# Redesigning an antibody against a HicA toxin

The target is a HicA family addiction module toxin from Actinomycetota.

Target sequence: MVSELPTRKVVKAFKDAGWTRGRTQGSHSVYDCPCGQHTFSLPDGHKTISPGVVRKVNDALTSCKEK

Starting antibody Fv, with heavy and light chains each numbered sequentially: VH: QVQLVQSGAEVKKPGSSVKVSCKASGGSLSYYPLGWVRQAPGQGLEWVGSVIVRLDYVNYARKFQGRVTITADKSSNIAYMELTSLRFEDTAVYYCARNSPHRRREYGSSSSFVFDVWGQGTTVTVSS VL: QSALTQPPSASGSPGQSVTISCTGTYNDLGYMDGVSWYQQHAGKVPKLMIFEVSRRPSGVPDRFSGSKSGNTASLTVSGLQAEDEADYYCSSAKNDTFVLVFGGGTKLTVL

Folding the sequences together gives this model.
Amino acid sequence: MVSELPTRKVVKAFKDAGWTRGRTQGSHSVYDCPCGQHTFSLPDGHKTISPGVVRKVNDALTSCKEK
Amino acid sequence: QVQLVQSGAEVKKPGSSVKVSCKASGGSLSYYPLGWVRQAPGQGLEWVGSVIVRLDYVNYARKFQGRVTITADKSSNIAYMELTSLRFEDTAVYYCARNSPHRRREYGSSSSFVFDVWGQGTTVTVSS
Amino acid sequence: QSALTQPPSASGSPGQSVTISCTGTYNDLGYMDGVSWYQQHAGKVPKLMIFEVSRRPSGVPDRFSGSKSGNTASLTVSGLQAEDEADYYCSSAKNDTFVLVFGGGTKLTVL
Repeated sequence: MVSELPTRKVVKAFKDAGWTRGRTQGSHSVYDCPCGQHTFSLPDGHKTISPGVVRKVNDALTSCKEK
Repeated sequence: QVQLVQSGAEVKKPGSSVKVSCKASGGSLSYYPLGWVRQAPGQGLEWVGSVIVRLDYVNYARKFQGRVTITADKSSNIAYMELTSLRFEDTAVYYCARNSPHRRREYGSSSSFVFDVWGQGTTVTVSS
Repeated sequence: QSALTQPPSASGSPGQSVTISCTGTYNDLGYMDGVSWYQQHAGKVPKLMIFEVSRRPSGVPDRFSGSKSGNTASLTVSGLQAEDEADYYCSSAKNDTFVLVFGGGTKLTVL
């Protein structure tokens, strides 16, 4: 069984990792990483993040490594 | 290099609980999925569950749903797997394992859910 | 219900090629794109040999190769050597999630 992931937890994880929320287009917001070289379009207009997006979220959070 | 070091062997009675620890060194547990895999004597590998610590996102195999809890302590860099209501069939070696970030370029995307770093295993024996 | 099916054993002589299959069920993985293979010598921890069907981690010899056709992934060990004698497990993630399934394993014997 695949668990649901509340959008609030994902937004918190991005903020805790130093990402900043930028522009919003419809149900998506673009997050900018602290190094300035990566962005991610998160469907944060929904209450939960689908399982297919969890993998992409994790990849994004691991892509930007400061020093 | 990331290393995973697990707690020592345990002997438990049926109906009791066990909590196995997995300490990471050389890298943070927060960044990459950590999984728990068990292997009963003479049997194959069986996935128990996995956690992405920074998302507080945990999935369990259906077989263990309701009896297993996977947690992690970011400050100590230790993950835990607790299995309750132990049965004789839970006798196994329990491994923690995770994806290694430094091989990402060679593998393309880190989107593959694979385990390339393994703990040494913790033998849990359920015996009356 | 859903499992990855492997033959329980396989064998070959030194220098030959052996292929181990891993077949997913219809409802589990119509997505054999994420299949990986693990080698486990007796008494040792598993080692990742192949990921994403056919890709090799650094340090794995190119005589280990992977492929797929439909719902069946294959691990081929060419130029078989004595140290290749081990158990081999396929695995895959369900629906691009962090939910994983292992095959039952194949004992490879080098004759």

Every structure and outcome here is a computed prediction, and none comes from a measurement.

## Round 1: heavy P33Q and light V99I

Heavy P33 grazes target N58, and light V99 rests against target V2. With P33Q and V99I, the antibody is predicted to be about as effective a binder as the starting design, which remains our template, the best design so far.

Light I99 reaches target M1 as well as V2, but heavy Q33 finds no steady partner, and heavy V58 loses its backbone hydrogen bond to target S3. The gains and losses may cancel.

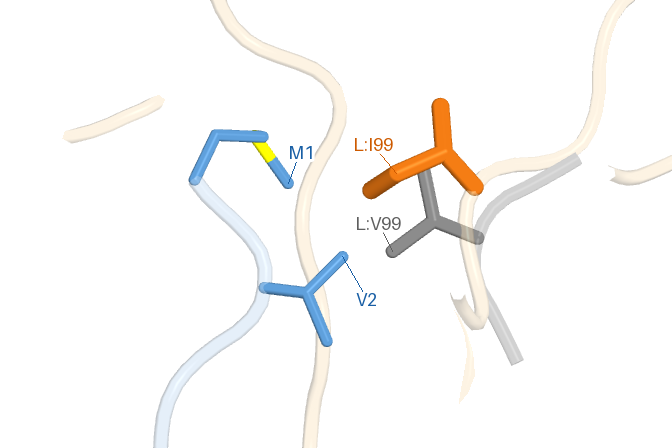
Light V99I beside target M1 and V2, with the old side chain gray, the new one orange and the target blue. Dashes in these pictures mark polar contacts in a single prediction; the text follows the consensus of the predictions, so the two can differ.

## Round 2: heavy Y31L and Y57F

Heavy Y31 brushes target N58 and T62. Heavy Y57, in CDR-H2, hydrogen bonds to the backbone of target S3 and lies against S3, L5 and V54. In the presence of Y31L and Y57F, predicted binding appears diminished.

No reliable bound structure emerges. Phenylalanine lacks tyrosine's hydroxyl, so lost hydrogen bonding is a plausible cause, though Y31L may contribute.

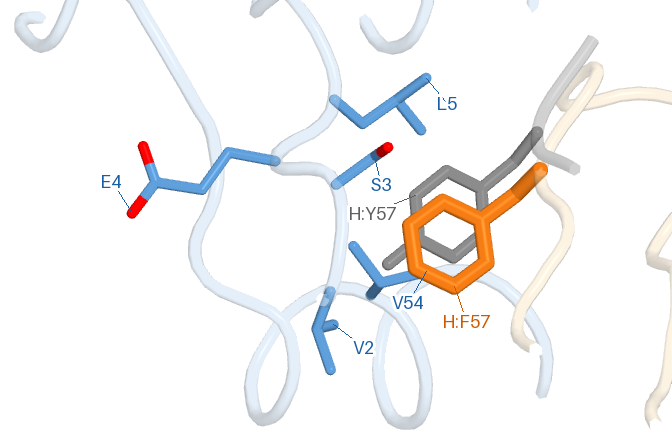
Heavy Y57F near target S3, L5 and V54.

## Round 3: heavy L55W and N59S

Heavy L55 sits in a hydrophobic patch of target L5, V10 and V57, while heavy N59 hydrogen bonds to the backbone and side chain of target S3. Once L55W and N59S are introduced, the antibody is expected to become a weaker binder.

Its placement is uncertain. Tryptophan may crowd the patch, and serine may be too short to reach target S3.

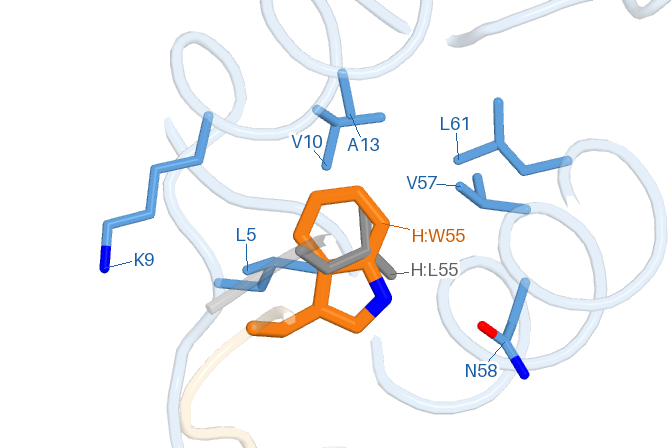
Heavy L55W near target L5, V10 and V57.

## Round 4: heavy P33S and Y57M

Heavy P33 has only its glancing contact with target N58, whereas heavy Y57 bridges target S3, L5 and V54. The P33S and Y57M variant is predicted to bind far worse.

The new contacts cannot be assigned, but flexible methionine probably replaces neither tyrosine's flat ring nor its hydroxyl. Losing proline could also loosen CDR-H1.

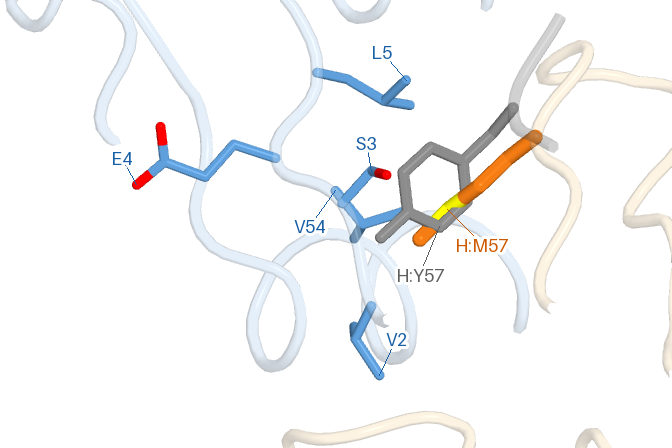
Heavy Y57M near target S3, L5 and V54.

## Round 5: heavy P33A and N59D

These mutations replace the proline skimming target N58 and the asparagine bonded to target S3. As a variant of the template, this is a much weaker binder in the prediction.

There is no dependable pose to inspect. Aspartate adds a charge and lacks asparagine's side-chain hydrogen bond donor, which could spoil the pairing with target S3, although P33A may share the blame.

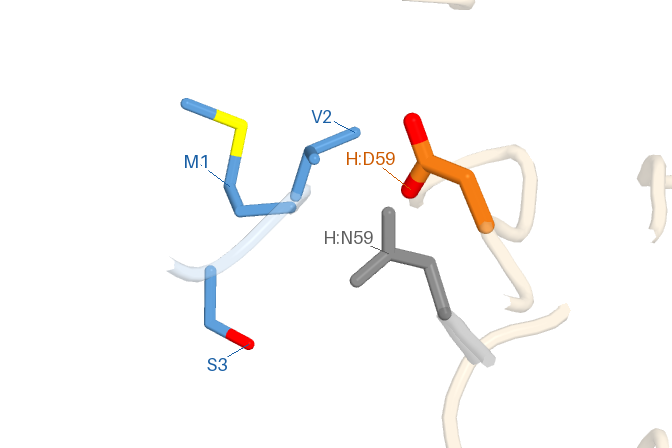
Heavy N59D near target M1, V2 and S3.

## Round 6: light A93E and D96Y

In CDR-L3, light A93 has no steady target contact, and light D96 forms a salt bridge with target R55. With A93E and D96Y present, modelled binding appears enhanced, and this design becomes the template.

Light E93 takes over the salt bridge while Y96 lies against the same arginine. Heavy S111 also gains a hydrogen bond to target D59. The mutations likely work together, preserving the charge pairing while adding an aromatic surface suited to arginine's flat tip.

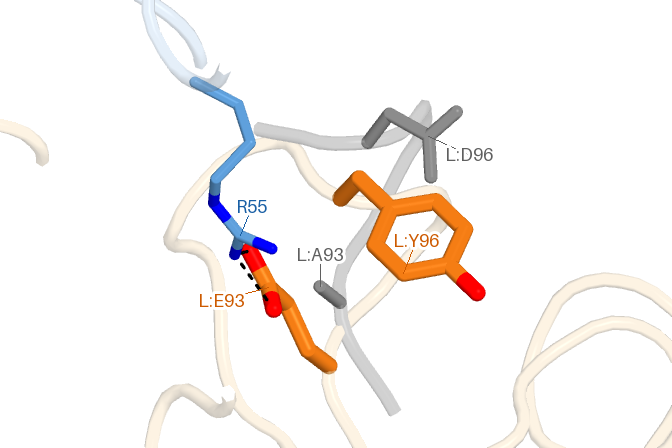
Light D96Y and A93E around target R55.

## Round 7: heavy Y57W and light V99F

Heavy Y57 still holds target S3, L5 and V54, and light V99 now only skims target M1 and V2. Once Y57W and V99F are introduced, the antibody becomes a weaker predicted binder.

Light F99 meets target V2. Heavy W57 keeps the backbone bond to target S3 and contacts V2, L5, P51 and V54. However, heavy L55 loses target V10 and V57, and heavy V58 loses its bond to target S3. The larger rings seem to make their contacts at their neighbours' expense.

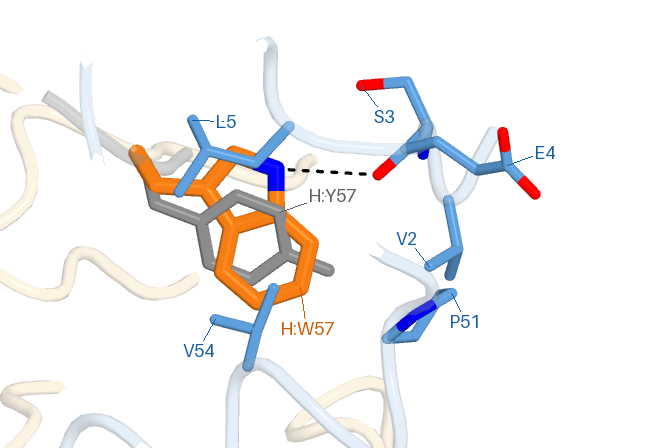
Heavy Y57W near target V2, S3, L5, P51 and V54.

## Round 8: heavy N59M and light T97K

Heavy N59 and light T97 both touch target V2, and the asparagine also bonds to target S3. The N59M and T97K variant is expected to bind worse.

Heavy M59 keeps only the contact with target V2, which light K97 hardly reaches. Heavy R54 and V58 lose hydrogen bonds, and heavy L55 slips off target V10. Together with the serine and aspartate variants, this suggests that heavy position 59 needs its amide.

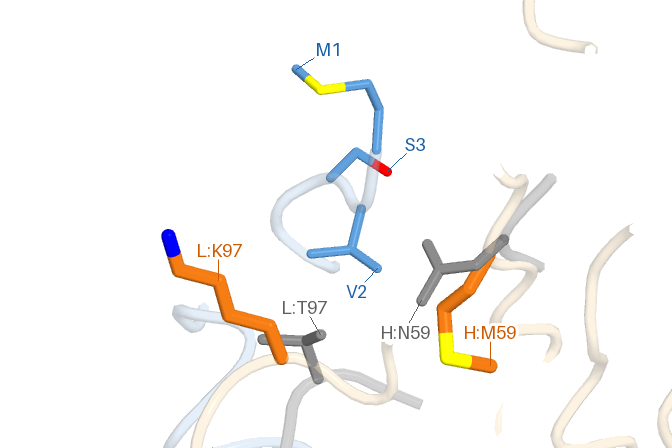
Heavy N59M and light T97K near target M1, V2 and S3.

## Round 9: heavy S110L and light F98Y

Heavy S110, in CDR-H3, lightly touches target R55 and D59, while light F98 leans on target V54 and R55. The design with S110L and F98Y is computed to be a stronger binder and becomes the template.

Heavy L110 settles against target R55 and K56. Light Y98 gives up target V54 but stays on R55 and adds a hydrogen bond to it. Leucine plausibly covers the hydrocarbon stems of these basic residues while the hydroxyl serves the arginine's polar end; either could drive the gain.

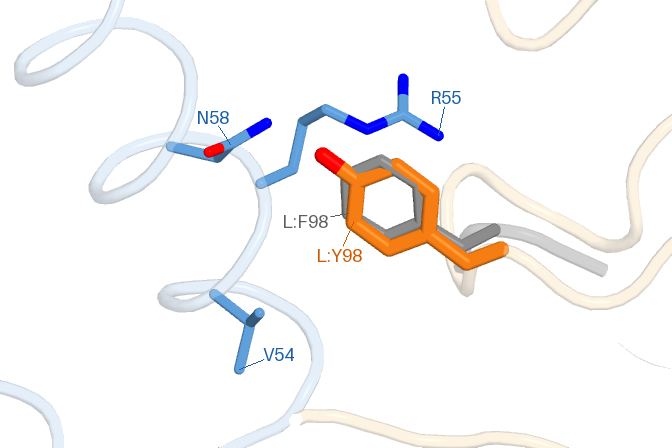
Light F98Y near target V54, R55 and N58.

## Round 10: heavy Y31Q and L55N

Heavy Y31 now touches target K65 and bonds through its backbone to target T62. Heavy L55 occupies the hydrophobic patch. In the presence of Y31Q and L55N, predicted binding appears sharply diminished.

The variant has no convincing bound position. Burying a polar amide against target L5, V10 and V57 is probably costly, though Y31Q could add to the loss.

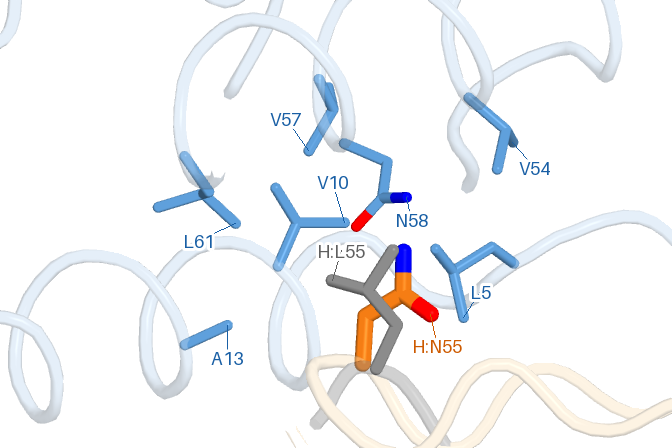
Heavy L55N, laid onto the earlier design's pose, near target L5, V10 and V57.

## Round 11: heavy Y32I and P101I

Heavy Y32 rests on target T62, while heavy P101 has no lasting target contact. With Y32I and P101I introduced, the antibody is modelled as a weaker binder.

Heavy I32 scarcely reaches target T62, and heavy I101 finds no partner. Despite some new packing nearby, heavy Y31 loses its bond to target T62, and heavy R54 and L55 lose target L61 and V57, respectively. Removing the ring or the proline may shift how the loops sit.

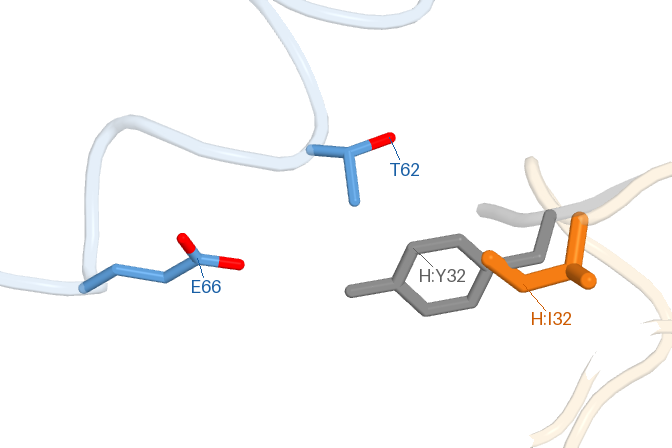
Heavy Y32I near target T62 and E66.

## Round 12: heavy Y57T and light V99P

Heavy Y57 spans target S3, L5 and V54, and light V99 contacts target V2. The Y57T and V99P variant is predicted to bind far worse.

Its geometry is unresolved. Threonine is probably too short to fill the tyrosine's place, and proline may distort CDR-L3.

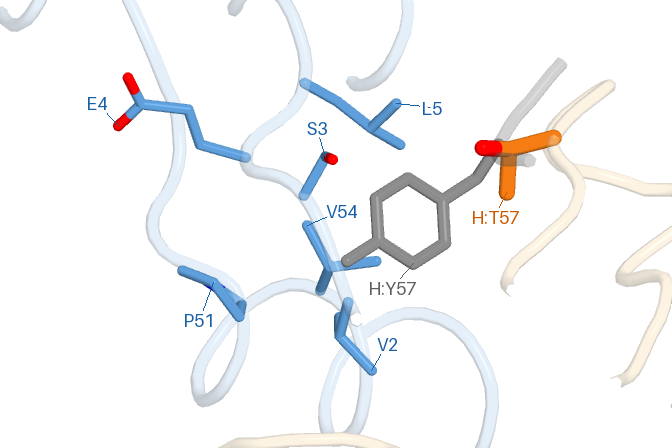
Heavy Y57T near target S3, L5, P51 and V54.

## Round 13: heavy Y57T and P101R

The same replacement of the tyrosine on target S3, L5 and V54 now accompanies P101R, at a position without steady target contact. This variant of the template is expected to be a much weaker binder.

Again no trustworthy pose results. Large losses with different partners point to Y57T, although it is not tested alone.

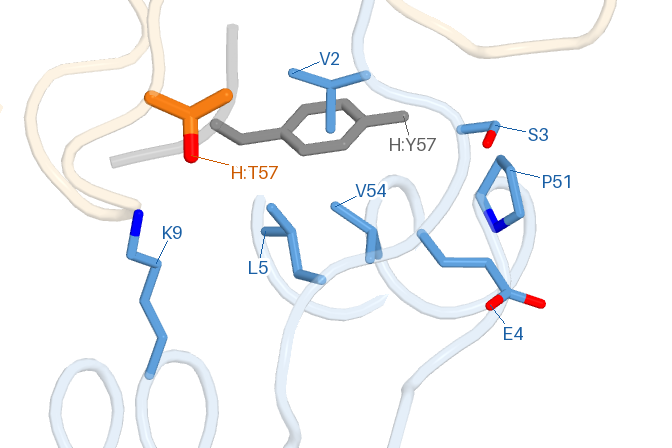
Heavy Y57T near target S3, L5, K9 and V54.

## Round 14: heavy I52F and light Y98D

Heavy I52 contacts target N58, and light Y98 both covers and hydrogen bonds to target R55. With I52F and Y98D present, computed binding appears greatly diminished.

Light D98 forms a salt bridge with target R55, heavy F113 joins it at that arginine, and heavy F52 adds target V54. But light Y96 leaves the arginine, and heavy N59 loses its bond to the side chain of target S3. Extra charge may be a poor trade for aromatic cover, or the bulkier F52 may disturb CDR-H2.

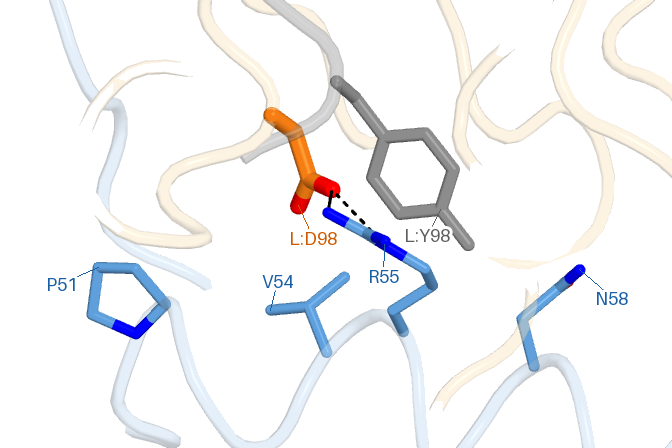
Light Y98D near target P51, V54, R55 and N58.

## Round 15: heavy V58I and Y107P

Heavy V58 bonds to target S3 through its backbone, and heavy Y107 has no stable target contact. Once V58I and Y107P are introduced, the antibody becomes a tighter predicted binder and takes over as the template.

Heavy I58 keeps the same bond and P107 gains no partner, so these contacts do not explain the improvement. Proline might stiffen CDR-H3 in a useful shape.

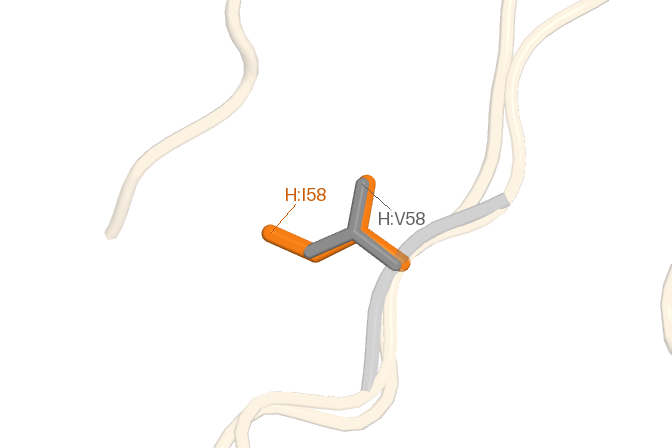
Heavy V58I, with no target residue close enough to draw.

## Round 16: heavy R54M and R104P

Heavy R54 lies against target L61, and heavy R104 now forms a salt bridge with target D59. The R54M and R104P variant is predicted to bind about equally well, so the template stays.

The salt bridge disappears, heavy M54 moves to target A13, D16 and A17, and heavy Y31 picks up target A17, N58 and L61. These contacts may offset the loss.

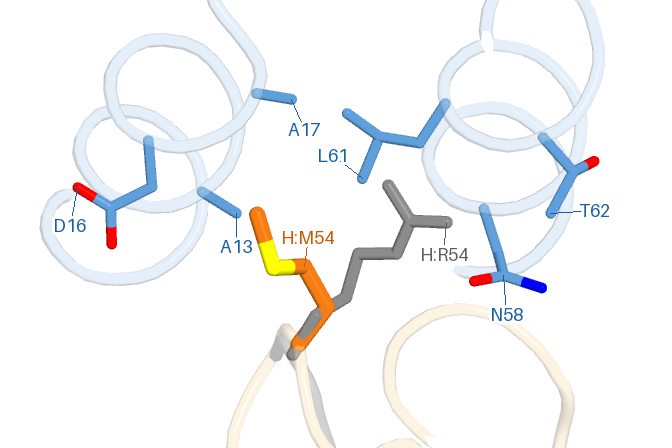
Heavy R54M near target A13, D16, A17 and L61.

## Round 17: heavy Y31K and R104P

Heavy Y31 makes a backbone hydrogen bond to target T62, while heavy R104 pairs with target D59. The design with Y31K and R104P is modelled as about as effective a binder as the template, which is kept.

The backbone of heavy K31 bonds to target N58, which heavy R54 and L55 also engage. Heavy P104 again has no steady contact, suggesting that the salt bridge is minor or readily compensated.

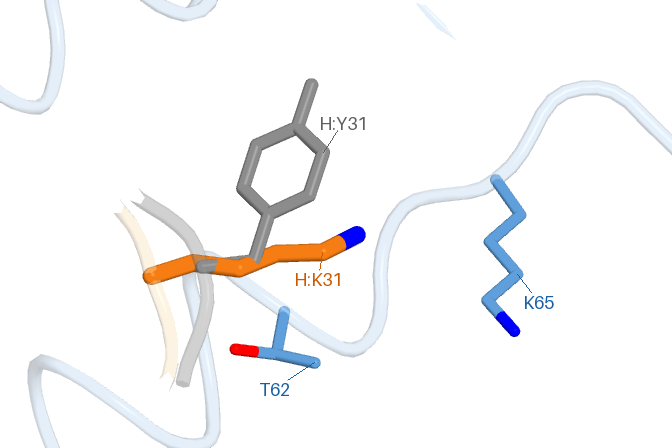
Heavy Y31K near target T62 and K65.

## Round 18: heavy L55P and light Y98D

Heavy L55 nestles against target L5, V10 and V57, and light Y98 holds target R55. In the presence of L55P and Y98D, predicted binding appears severely diminished.

The bound arrangement is too uncertain to read. Proline probably underfills the patch and may bend CDR-H2, while aspartate removes a ring from beside the arginine.

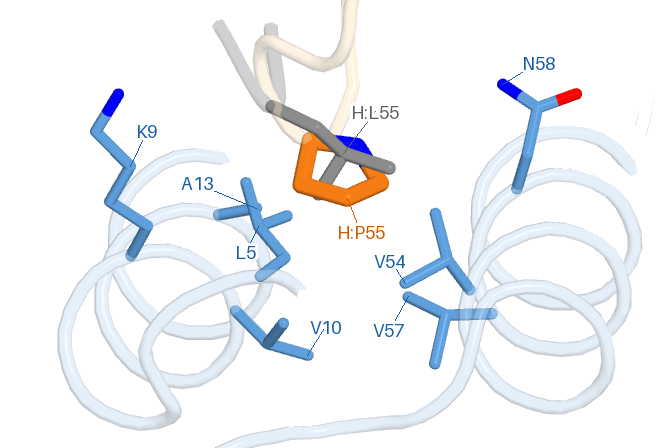
Heavy L55P near target L5, V10 and V57.

## The final design

The best design is the template from round 15, carrying heavy V58I, Y107P and S110L with light A93E, D96Y and F98Y. It is predicted to bind far better than the start, with moderate confidence in its modelled interface.

Final sequence: VH: QVQLVQSGAEVKKPGSSVKVSCKASGGSLSYYPLGWVRQAPGQGLEWVGSVIVRLDYINYARKFQGRVTITADKSSNIAYMELTSLRFEDTAVYYCARNSPHRRREPGSLSSFVFDVWGQGTTVTVSS VL: QSALTQPPSASGSPGQSVTISCTGTYNDLGYMDGVSWYQQHAGKVPKLMIFEVSRRPSGVPDRFSGSKSGNTASLTVSGLQAEDEADYYCSSEKNYTYVLVFGGGTKLTVL

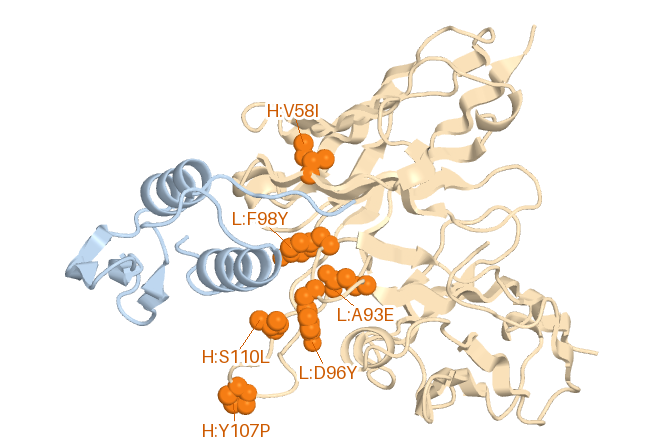
The final complex, with the target pale blue, the antibody pale orange and side chains that differ from the start as orange spheres.

## What this target wants

Because the mutations come in pairs, preferences at single positions are inferences. Around target R55, the predictions favor a salt bridge from light E93, surrounded by tyrosines at light 96 and 98 and a leucine at heavy 110.

They also favor keeping the core of CDR-H2: a medium-sized hydrophobic residue, leucine, at heavy 55 for target L5, V10 and V57; tyrosine at heavy 57 for target S3, L5 and V54; and asparagine at heavy 59, alongside the backbone of heavy 58, to hydrogen bond with target S3. Heavy I58 with P107, and Y32 with P101, are preferred for less clear reasons, while heavy 31, 54 and 104 seem to tolerate some change.

The predictions disfavor bulky, polar or proline replacements at heavy 55, smaller or larger substitutes at heavy 57, loss of the amide at heavy 59, and aspartate at light 98. New contacts appear to be worth little when they loosen the hold on target S3, the hydrophobic patch or R55.